# Minibinder variants against a Pseudomonadota O-methyltransferase

This site on an O-methyltransferase from Pseudomonadota posed a mixed chemical problem: a binder had to satisfy the polar backbone of a strand while covering largely nonpolar helices bordered by charged residues.

Target sequence: MKEAMTMRLSELKDELARFGAENDGRETERGRRMLNITPDTGEFLSVLVRFGQARRVLEIGTSNGYSTLWLAEAAAAIDGHVTTLESADDKVAMARATFARSGLAAHITLVQRDAGLWLAQAADA

Starting 77-residue minibinder: MPRPRRGDGYLHGRSEEVRAAARAYVERVRASGEPERAPYVFLDRELDVLVVIPPSVPEEEAERLAEQVARILAARR

Predicted starting complex, target first:
């Protein structure tokens, strides 16, 4: 078995939470803010996935991937999957890096699309 | 169709464990004084899906998307 080189997921979550708080404390323009959920909300989402048995998770608005990690961790525990939508180039780039470091990439599909358009196409299906 | 709100759980077909967790969460969000940090959440047990619109989405856009999600889920049931 090849040893994984990813940091612990808890350490990654803490890093993103600190970065989000520091970044958002100095950025006045909304588009440059991460606007992450709190860790308490992350725990709540984990409960919803696990106890709600939500094997198919859709997240609309990835940002830097912080909330996605909480969802994907819980989804992985129940053999589920997270699809997360983000349109902004810089946020997509950050999220891809986040997921690569997480060890959860197999449980995440990041789609760079306008969410309204994506939902309209999904409704037709 | 009722309009979705941040911090409110839209829980269709929910179990008692999920309902209890949602109630506790809503209470904590209200106590925090930062309800804008709460996501929109839709949990539908018939469709086996959770939809989350995190606070990073601007409020006007999130409201429109949440209404769209609510309609899609209702139509698919």
């Amino acid at each position: 078995m090849k040893e994984a080189m990813t940091m612990r997921l808890s350490e990654l979550k803490d890093e993103l939470a600190r970065f989000g708080a520091e970044n958002d404390g100095r950025e006045t323009e909304r588009g440059r803010r991460m606007l992450n959920i709190t860790p308490d909300t992350g725990e709540f989402l984990s409960v919803l996935v696990r106890f709600g048995q939500a094997r198919r998770v859709l997240e609309i608005g990835t940002s830097n991937g912080y909330s996605t990690l909480w969802l994907a961790e819980a989804a992985a525990a129940i053999d589920g999957h997270v699809t997360t939508l983000e349109s902004a180039d810089d946020k997509v780039a950050m999220a891809r890096a986040t997921f690569a470091r997480s060890g959860l990439a197999a449980h995440i599909t990041l789609v760079q699309r306008d969410a309204g358009l994506w939902l309209a196409q999904a409704a037709d299906a | 169709m009722p309009r979705p709100r941040r911090g409110d759980g839209y829980l269709h077909g929910r179990s008692e464990e999920v309902r209890a967790a949602a109630r506790a969460y809503v209470e904590r969000v209200r106590a925090s004084g930062e309800p804008e940090r709460a996501p929109y959440v839709f949990l539908d047990r018939e469709l086996d899906v959770l939809v989350v619109i995190p606070p990073s989405v601007p409020e006007e856009e999130a409201e429109r998307l949440a209404e769209q999600v609510a309609r899609i889920l209702a139509a698919r049931r």

The binder's third strand paired with the target strand, flanked by the binder's two helices. All structures and outcomes here were computed, and none was confirmed by experiment. Residues belong to the binder unless marked as the target's.

1. The Pro54→Thr and Ile72→Leu variant performed better than the starting design in prediction and became the current lead. Loop residue Thr54 kept proline's contact with target Glu59 and added hydrogen bonds to target Ile60 and Gly61, plausibly helped by the backbone NH that proline lacks. In helix 2, residue 72 traded target Leu119 for Ala122. Neither mutation was tested alone.

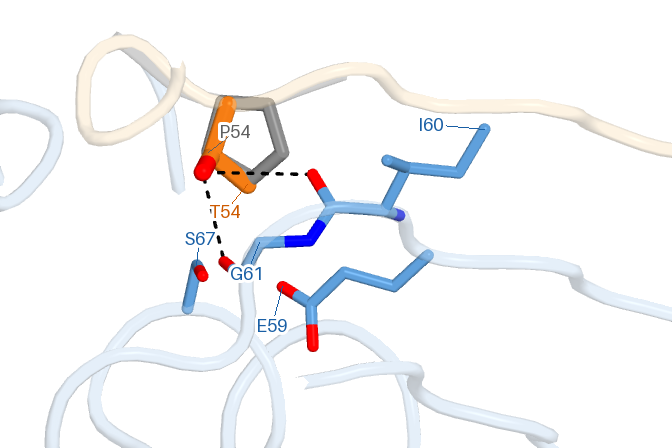
Pro54→Thr beside target Glu59, Ile60 and Gly61, with the old side chain gray, the new one orange and target residues blue. Only one of the repeated predictions is pictured each time, with dashes for its possible hydrogen bonds; the description keeps to bonds found in a majority of the models.

2. Gln68→Gly with Leu72→Ala was a loser for predicted binding. Gln68 had hydrogen-bonded to the backbone of target Gly116 and rested on target Leu119, while Leu72 had covered target Ala122 and Ala123. Neither small replacement held a contact, and glycine may also have loosened helix 2.

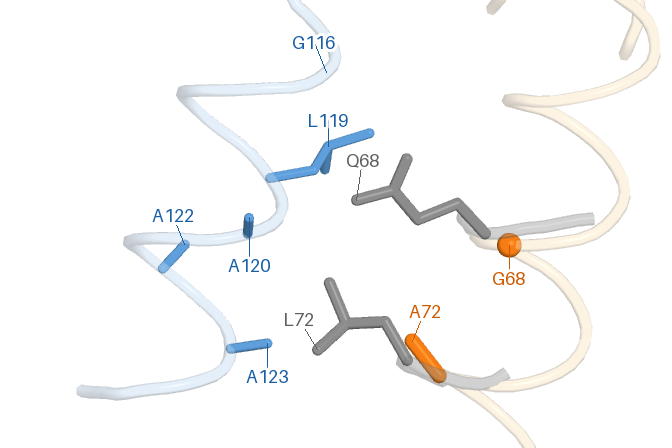
Gln68→Gly and Leu72→Ala beside target Gly116, Leu119, Ala122 and Ala123.

3. With Tyr25→Phe and Val41→Ile, the design was expected to bind much like the current lead, which was retained. In helix 1, Phe25 lost the hydrogen bond to target Thr41 but still lay against target Thr41 and Phe44. In strand 2, Ile41 packed more fully against target Phe44, Leu45 and Leu48. Either the hydroxyl mattered little or the added packing offset its loss.

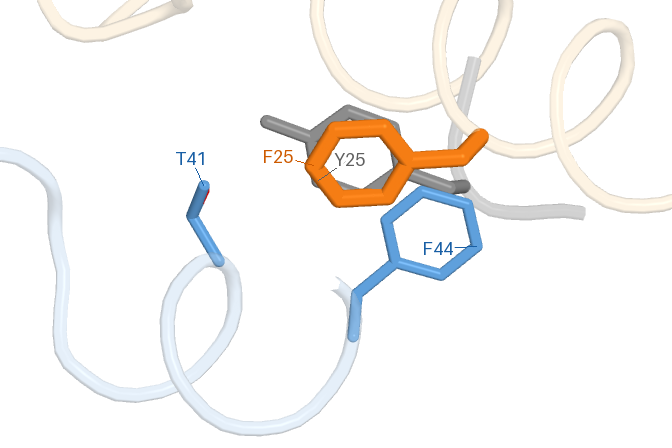
Tyr25→Phe beside target Thr41 and Phe44.

4. The Leu50→Lys and Arg64→Lys variant performed worse than the current lead in the model. Lys50 preserved the strand pairing but shifted from target Val57 to Leu48 and Val49, probably a costly, nonpolar setting for a charge. Residue 64 in helix 2 lost only a glancing contact with target Gly116.

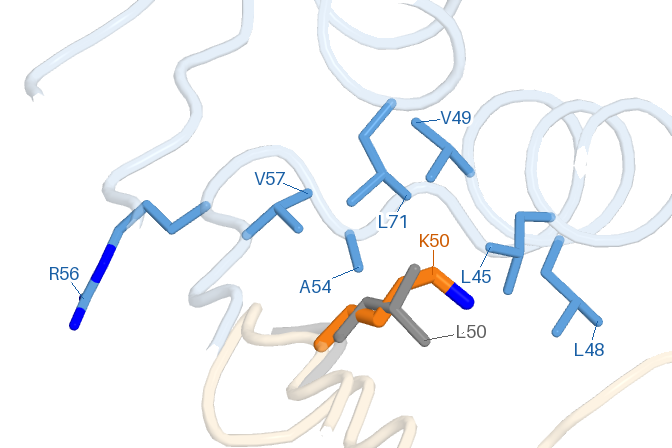
Leu50→Lys among target Leu48, Val49 and Val57.

5. Leu11→Phe with Arg76→Lys was neutral for predicted binding and was not kept. Phe11 in strand 1 reached target Leu48, where leucine had made no steady contact, without evident benefit. Lys76 reproduced arginine's hydrogen bond to the backbone of target Ala122, suggesting that either donor could serve.

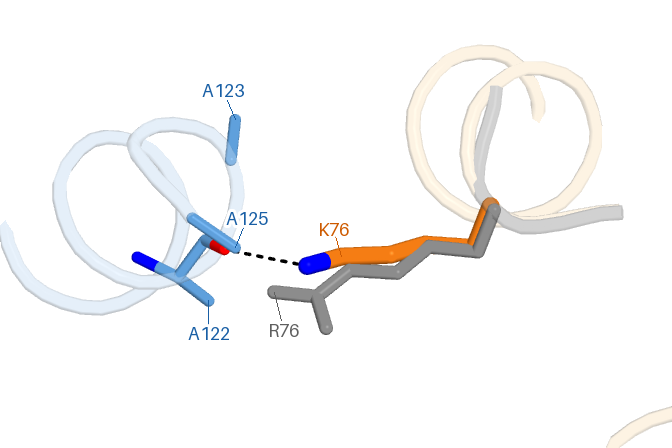
Arg76→Lys near target Ala122 and Ala123.

6. Swapping in Leu43→Phe and Leu47→Tyr gave a weaker predicted binder. Both leucines had only grazed the target, whereas Phe43 in strand 2 met target Gly52 and Ala54, and the backbone of loop residue Tyr47 bonded to target Arg56. Elsewhere, Arg76 lost its bond to target Ala122. The local contacts did not explain the decline.

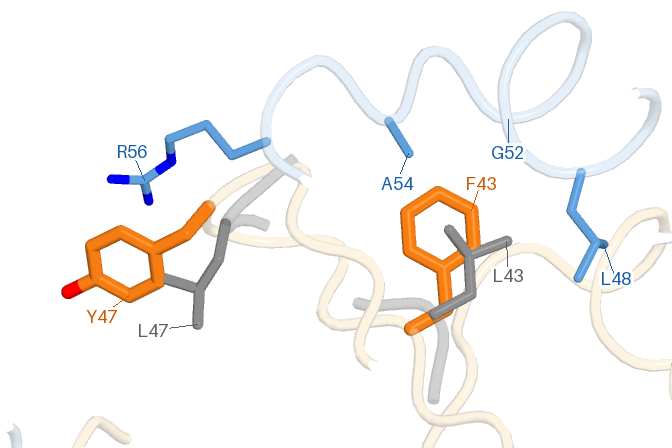
Leu43→Phe and Leu47→Tyr near target Gly52, Ala54 and Arg56.

7. The Arg14→Ala variant performed better in prediction and became the current lead. Neither side chain at this loop position made steady contact with the target. The benefit was presumably indirect, since Arg28 now settled against target Asp40, and Val41 against target Leu48.

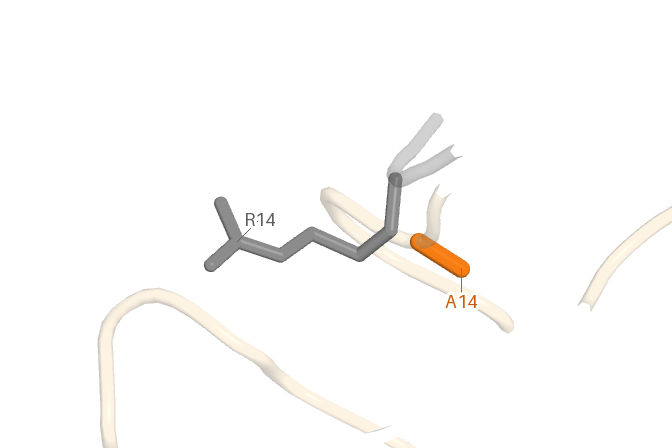
Arg14→Ala, with no target residue close enough to be drawn.

8. Asp48→Arg with Ser56→Asp was neutral for modelled binding and was set aside. In strand 3, Arg48 replaced a salt bridge to target Arg55 with like charges at close range, though backbone pairing persisted. Loop residue Asp56 gave up serine's bond to target Gly61 and formed a salt bridge with target Lys91, but also approached target Glu86. Gains and losses may have cancelled.

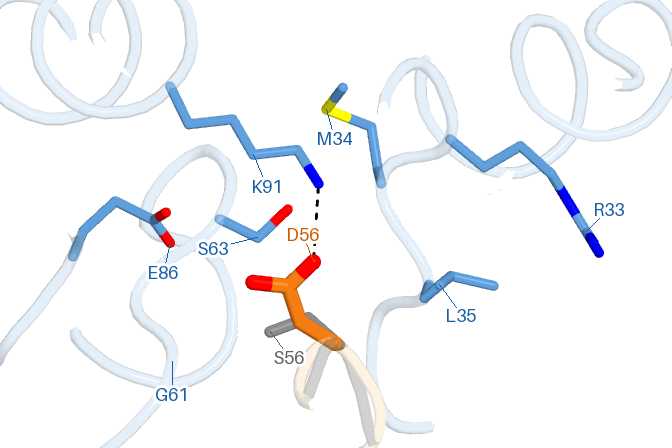
Ser56→Asp near target Gly61, Ser63, Glu86 and Lys91.

9. With Arg45→Pro and Asp48→Arg, predicted binding ended up level with the current lead, which stayed. Loop residue Arg45 had hydrogen-bonded to target Gly52 and Gln53, while proline only brushed the glycine. The salt bridge to target Arg55 also disappeared, so these polar contacts seemed dispensable.

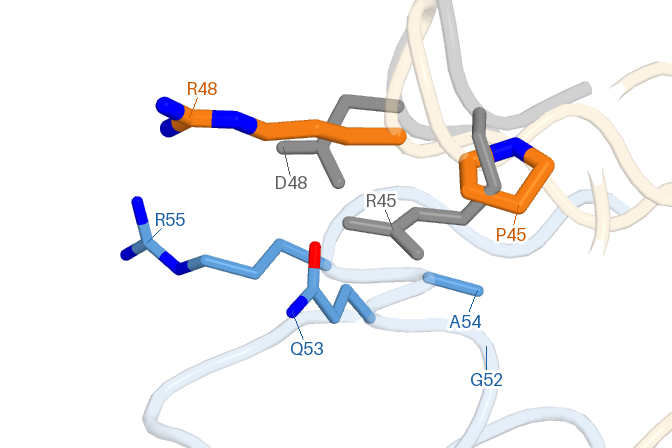
Asp48→Arg and Arg45→Pro beside target Gly52, Gln53 and Arg55.

10. The Val18→Leu and Val69→Tyr variant was predicted to perform worse than the current lead. Leu18 extended helix 1's contact from target Phe51 to Val47 and Leu48, but Tyr69 lost valine's hold on target Leu119. Gln68 and Arg76 also lost their hydrogen bonds to the target, suggesting that the bulky ring displaced helix 2.

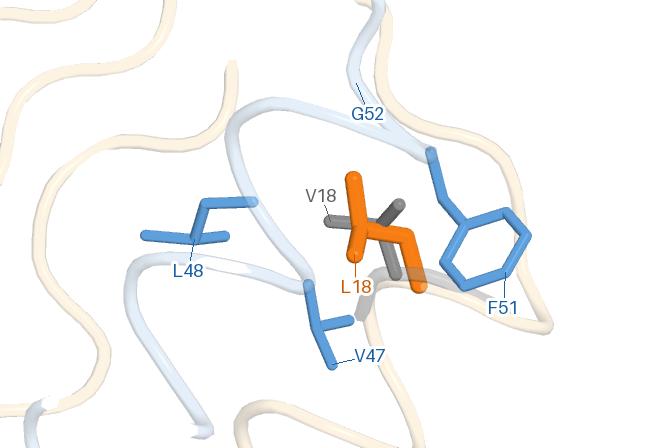
Val18→Leu beside target Val47, Leu48 and Phe51.

11. Arg37→Thr was neutral for predicted binding and was not carried forward. The shorter loop side chain stayed against target Thr38 but no longer bonded to the backbone of target Asn36, an interaction that apparently contributed little.

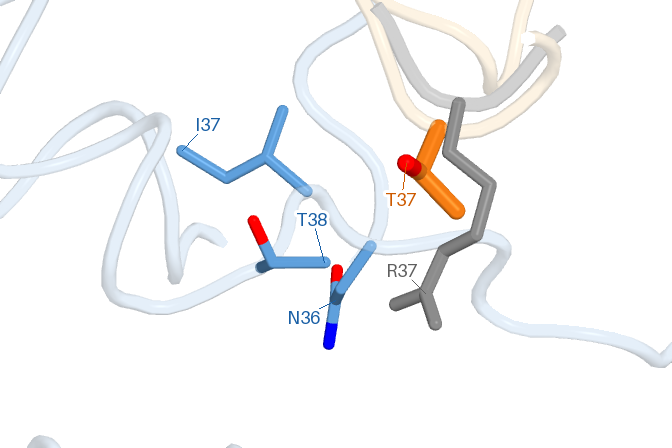
Arg37→Thr beside target Asn36, Ile37 and Thr38.

12. Introducing Leu11→Gly and Arg37→Val left a weaker binder in the model. Val37 kept the same contact with target Thr38 as the tolerated threonine, which pointed toward Gly11 as the cause. Glycine lost a light contact with target Leu48 and may have destabilized the sheet, where Val41 and Leu43 also lost target contacts.

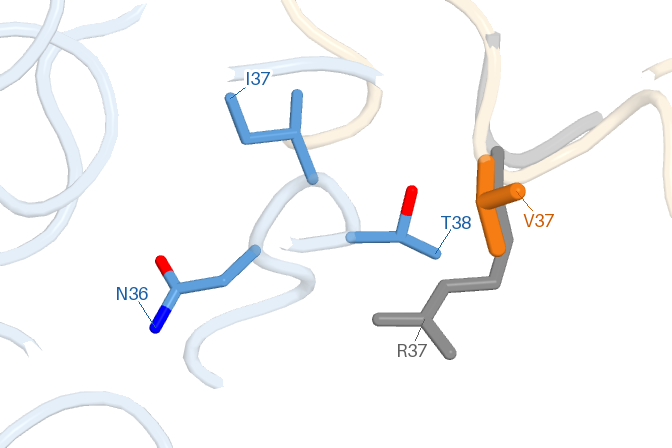
Arg37→Val beside target Asn36, Ile37 and Thr38.

13. The Tyr25→Phe and Leu72→Pro variant performed far worse than the current lead in prediction. Phe25 kept its packing and lost its hydrogen bond, as in variant 3, making proline the likelier cause. Pro72 left target Ala123, and Arg76 released target Ala122, consistent with proline disrupting helix 2.

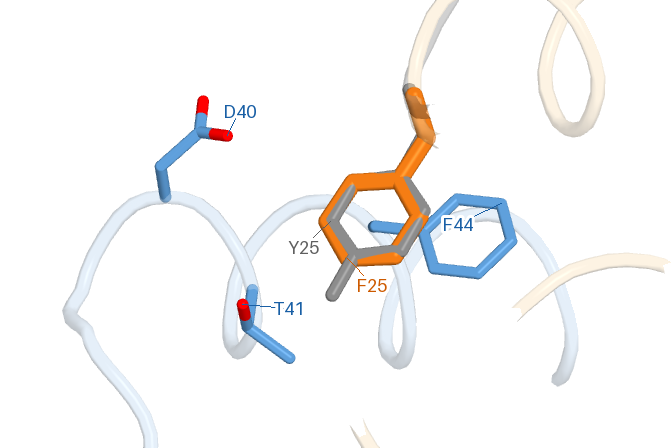
Tyr25→Phe near target Asp40, Thr41 and Phe44.

14. Thr54→Asp was neutral for computed binding, so threonine stayed. Aspartate exchanged the side-chain bonds to target Ile60 and Gly61 for one to target Ser67, and sat near the like charge of target Glu59. Its backbone still paired with target Ile60, perhaps the more important interaction.

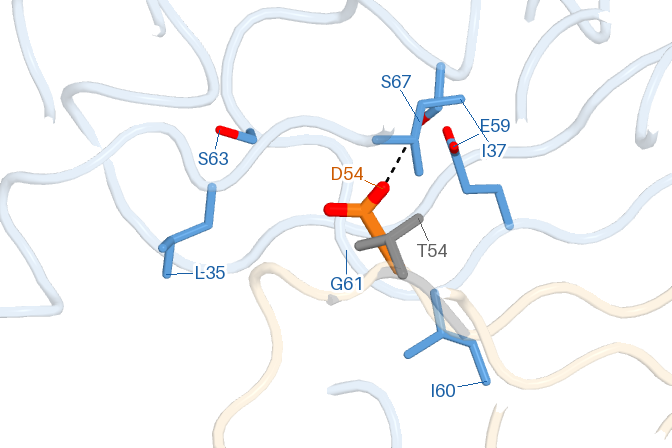
Thr54→Asp among target Glu59, Ile60, Gly61 and Ser67.

15. With Arg45→Pro and Thr54→Gly, the design was expected to bind about as well as the current lead and did not replace it. Proline again shed the bonds to target Gly52 and Gln53. Gly54 retained only the backbone bond to target Ile60, supporting the inference that the main chain mattered most there.

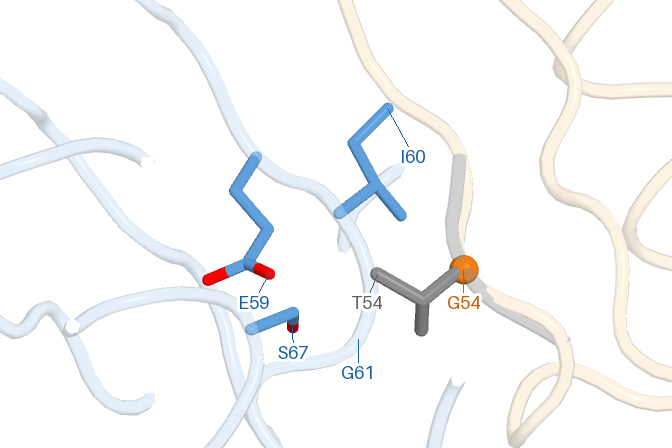
Thr54→Gly beside target Glu59, Ile60 and Gly61.

16. The Tyr25→Leu and Arg45→Ser variant performed worse than the current lead in the model. Leu25 left target Thr41 and lay on target Phe44 and Val47, while Ala22, Arg28 and Val41 lost packing. Ser45 lost the same bonds as the tolerated proline, so removal of the aromatic ring was the more probable cause.

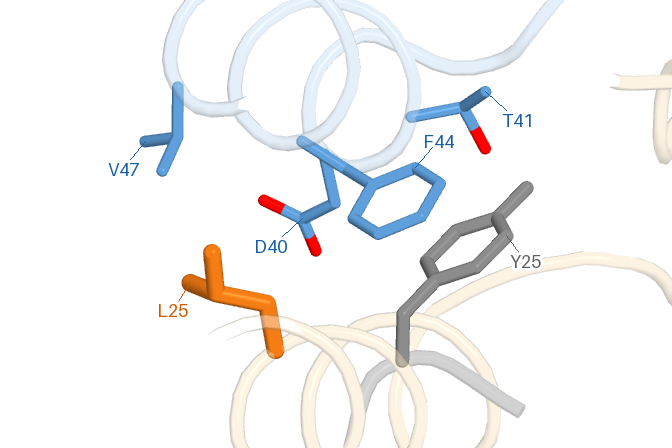
Tyr25→Leu near target Thr41, Phe44 and Val47.

17. Asp8→Phe with Arg45→Asp was neutral for predicted binding and was not adopted. Position 8 in strand 1 made no steady target contact with either side chain. Asp45 merely skimmed target Gly52, again suggesting that arginine's hydrogen bonds were expendable.

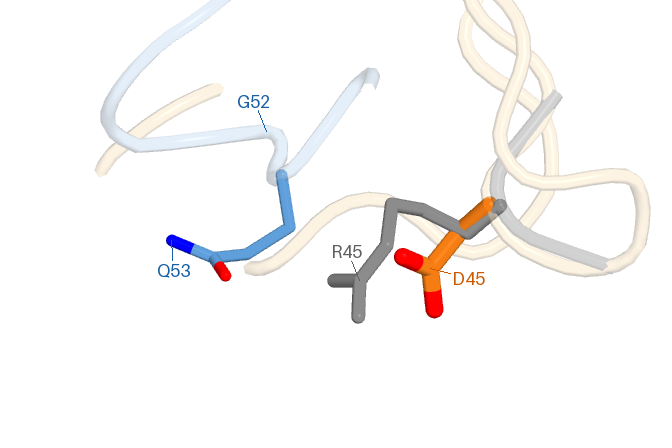
Arg45→Asp beside target Gly52 and Gln53.

18. Swapping in Gly9→Val and Arg45→Leu gave a stronger predicted binder, which became the current lead. Val9 in strand 1 reached target Phe44, which glycine had not, and the binder's Leu45 traded arginine's hydrogen bonds for packing on target Gly52 and Ala54. Added nonpolar contact and valine's preference for strands could both have helped, but neither mutation was isolated.

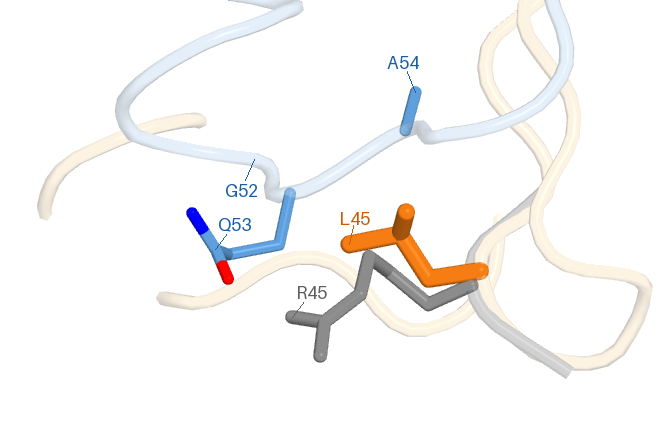
Arg45→Leu beside target Gly52, Gln53 and Ala54.

19. The Val9→Lys and Tyr25→Gln variant was predicted to perform worse than the current lead. Both new residues still touched target Phe44, and Gln25 kept a hydrogen bond to target Thr41 while losing the packing against it. Polar, flexible side chains probably covered this patch less well than valine and an aromatic ring.

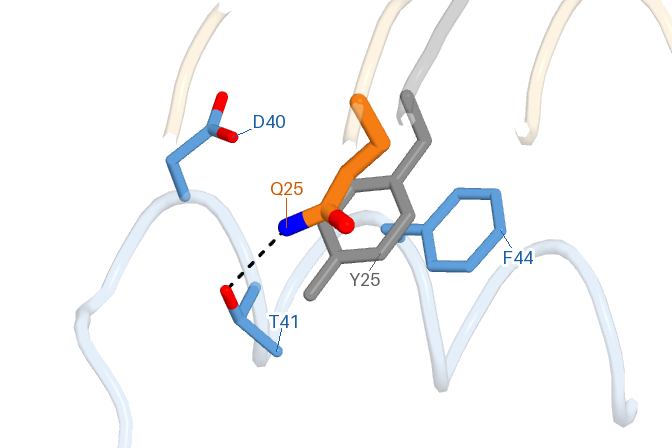
Tyr25→Gln near target Asp40, Thr41 and Phe44.

The best design overall was variant 18, which carried Gly9→Val, Arg14→Ala, Arg45→Leu, Pro54→Thr and Ile72→Leu. It ranked far above the start in prediction, and its interface was modelled with confidence.

Final sequence: MPRPRRGDVYLHGASEEVRAAARAYVERVRASGEPERAPYVFLDLELDVLVVITPSVPEEEAERLAEQVARLLAARR

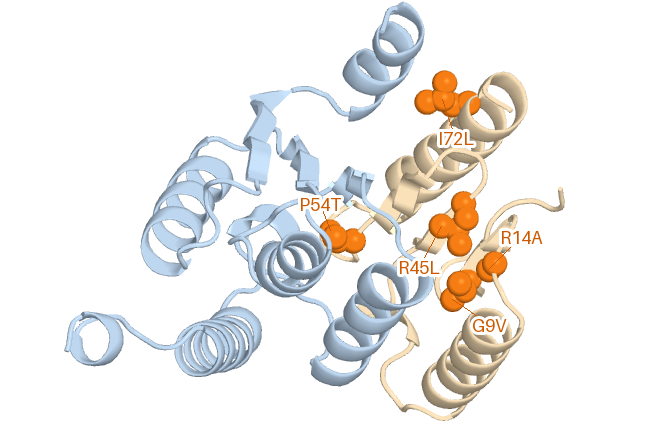
The whole final complex, with the target pale blue, the binder pale orange and side chains that differ from the start as orange spheres.

The predictions favored a binder whose backbone at positions 48, 50, 52 and 54 paired with target Arg56, Leu58 and Ile60, with a nonpolar side chain at 50 and a residue other than proline at 54. Around target Thr41 and Phe44, they favored an aromatic ring at 25 and valine at 9, the latter together with leucine at 45 by target Gly52 and Ala54. Helix 2 fared best with Gln68, a compact Val69 and Leu72, and alanine was preferred to arginine at 14. Polar side-chain contacts at 37, 45 and 48 appeared optional. The changes to avoid, inferred mostly from paired mutations, were lysine at 50, flexible polar residues against target Phe44, glycine at 11, aromatic rings at 43 and 47 together, and truncation, bulk or proline on the contact face of helix 2.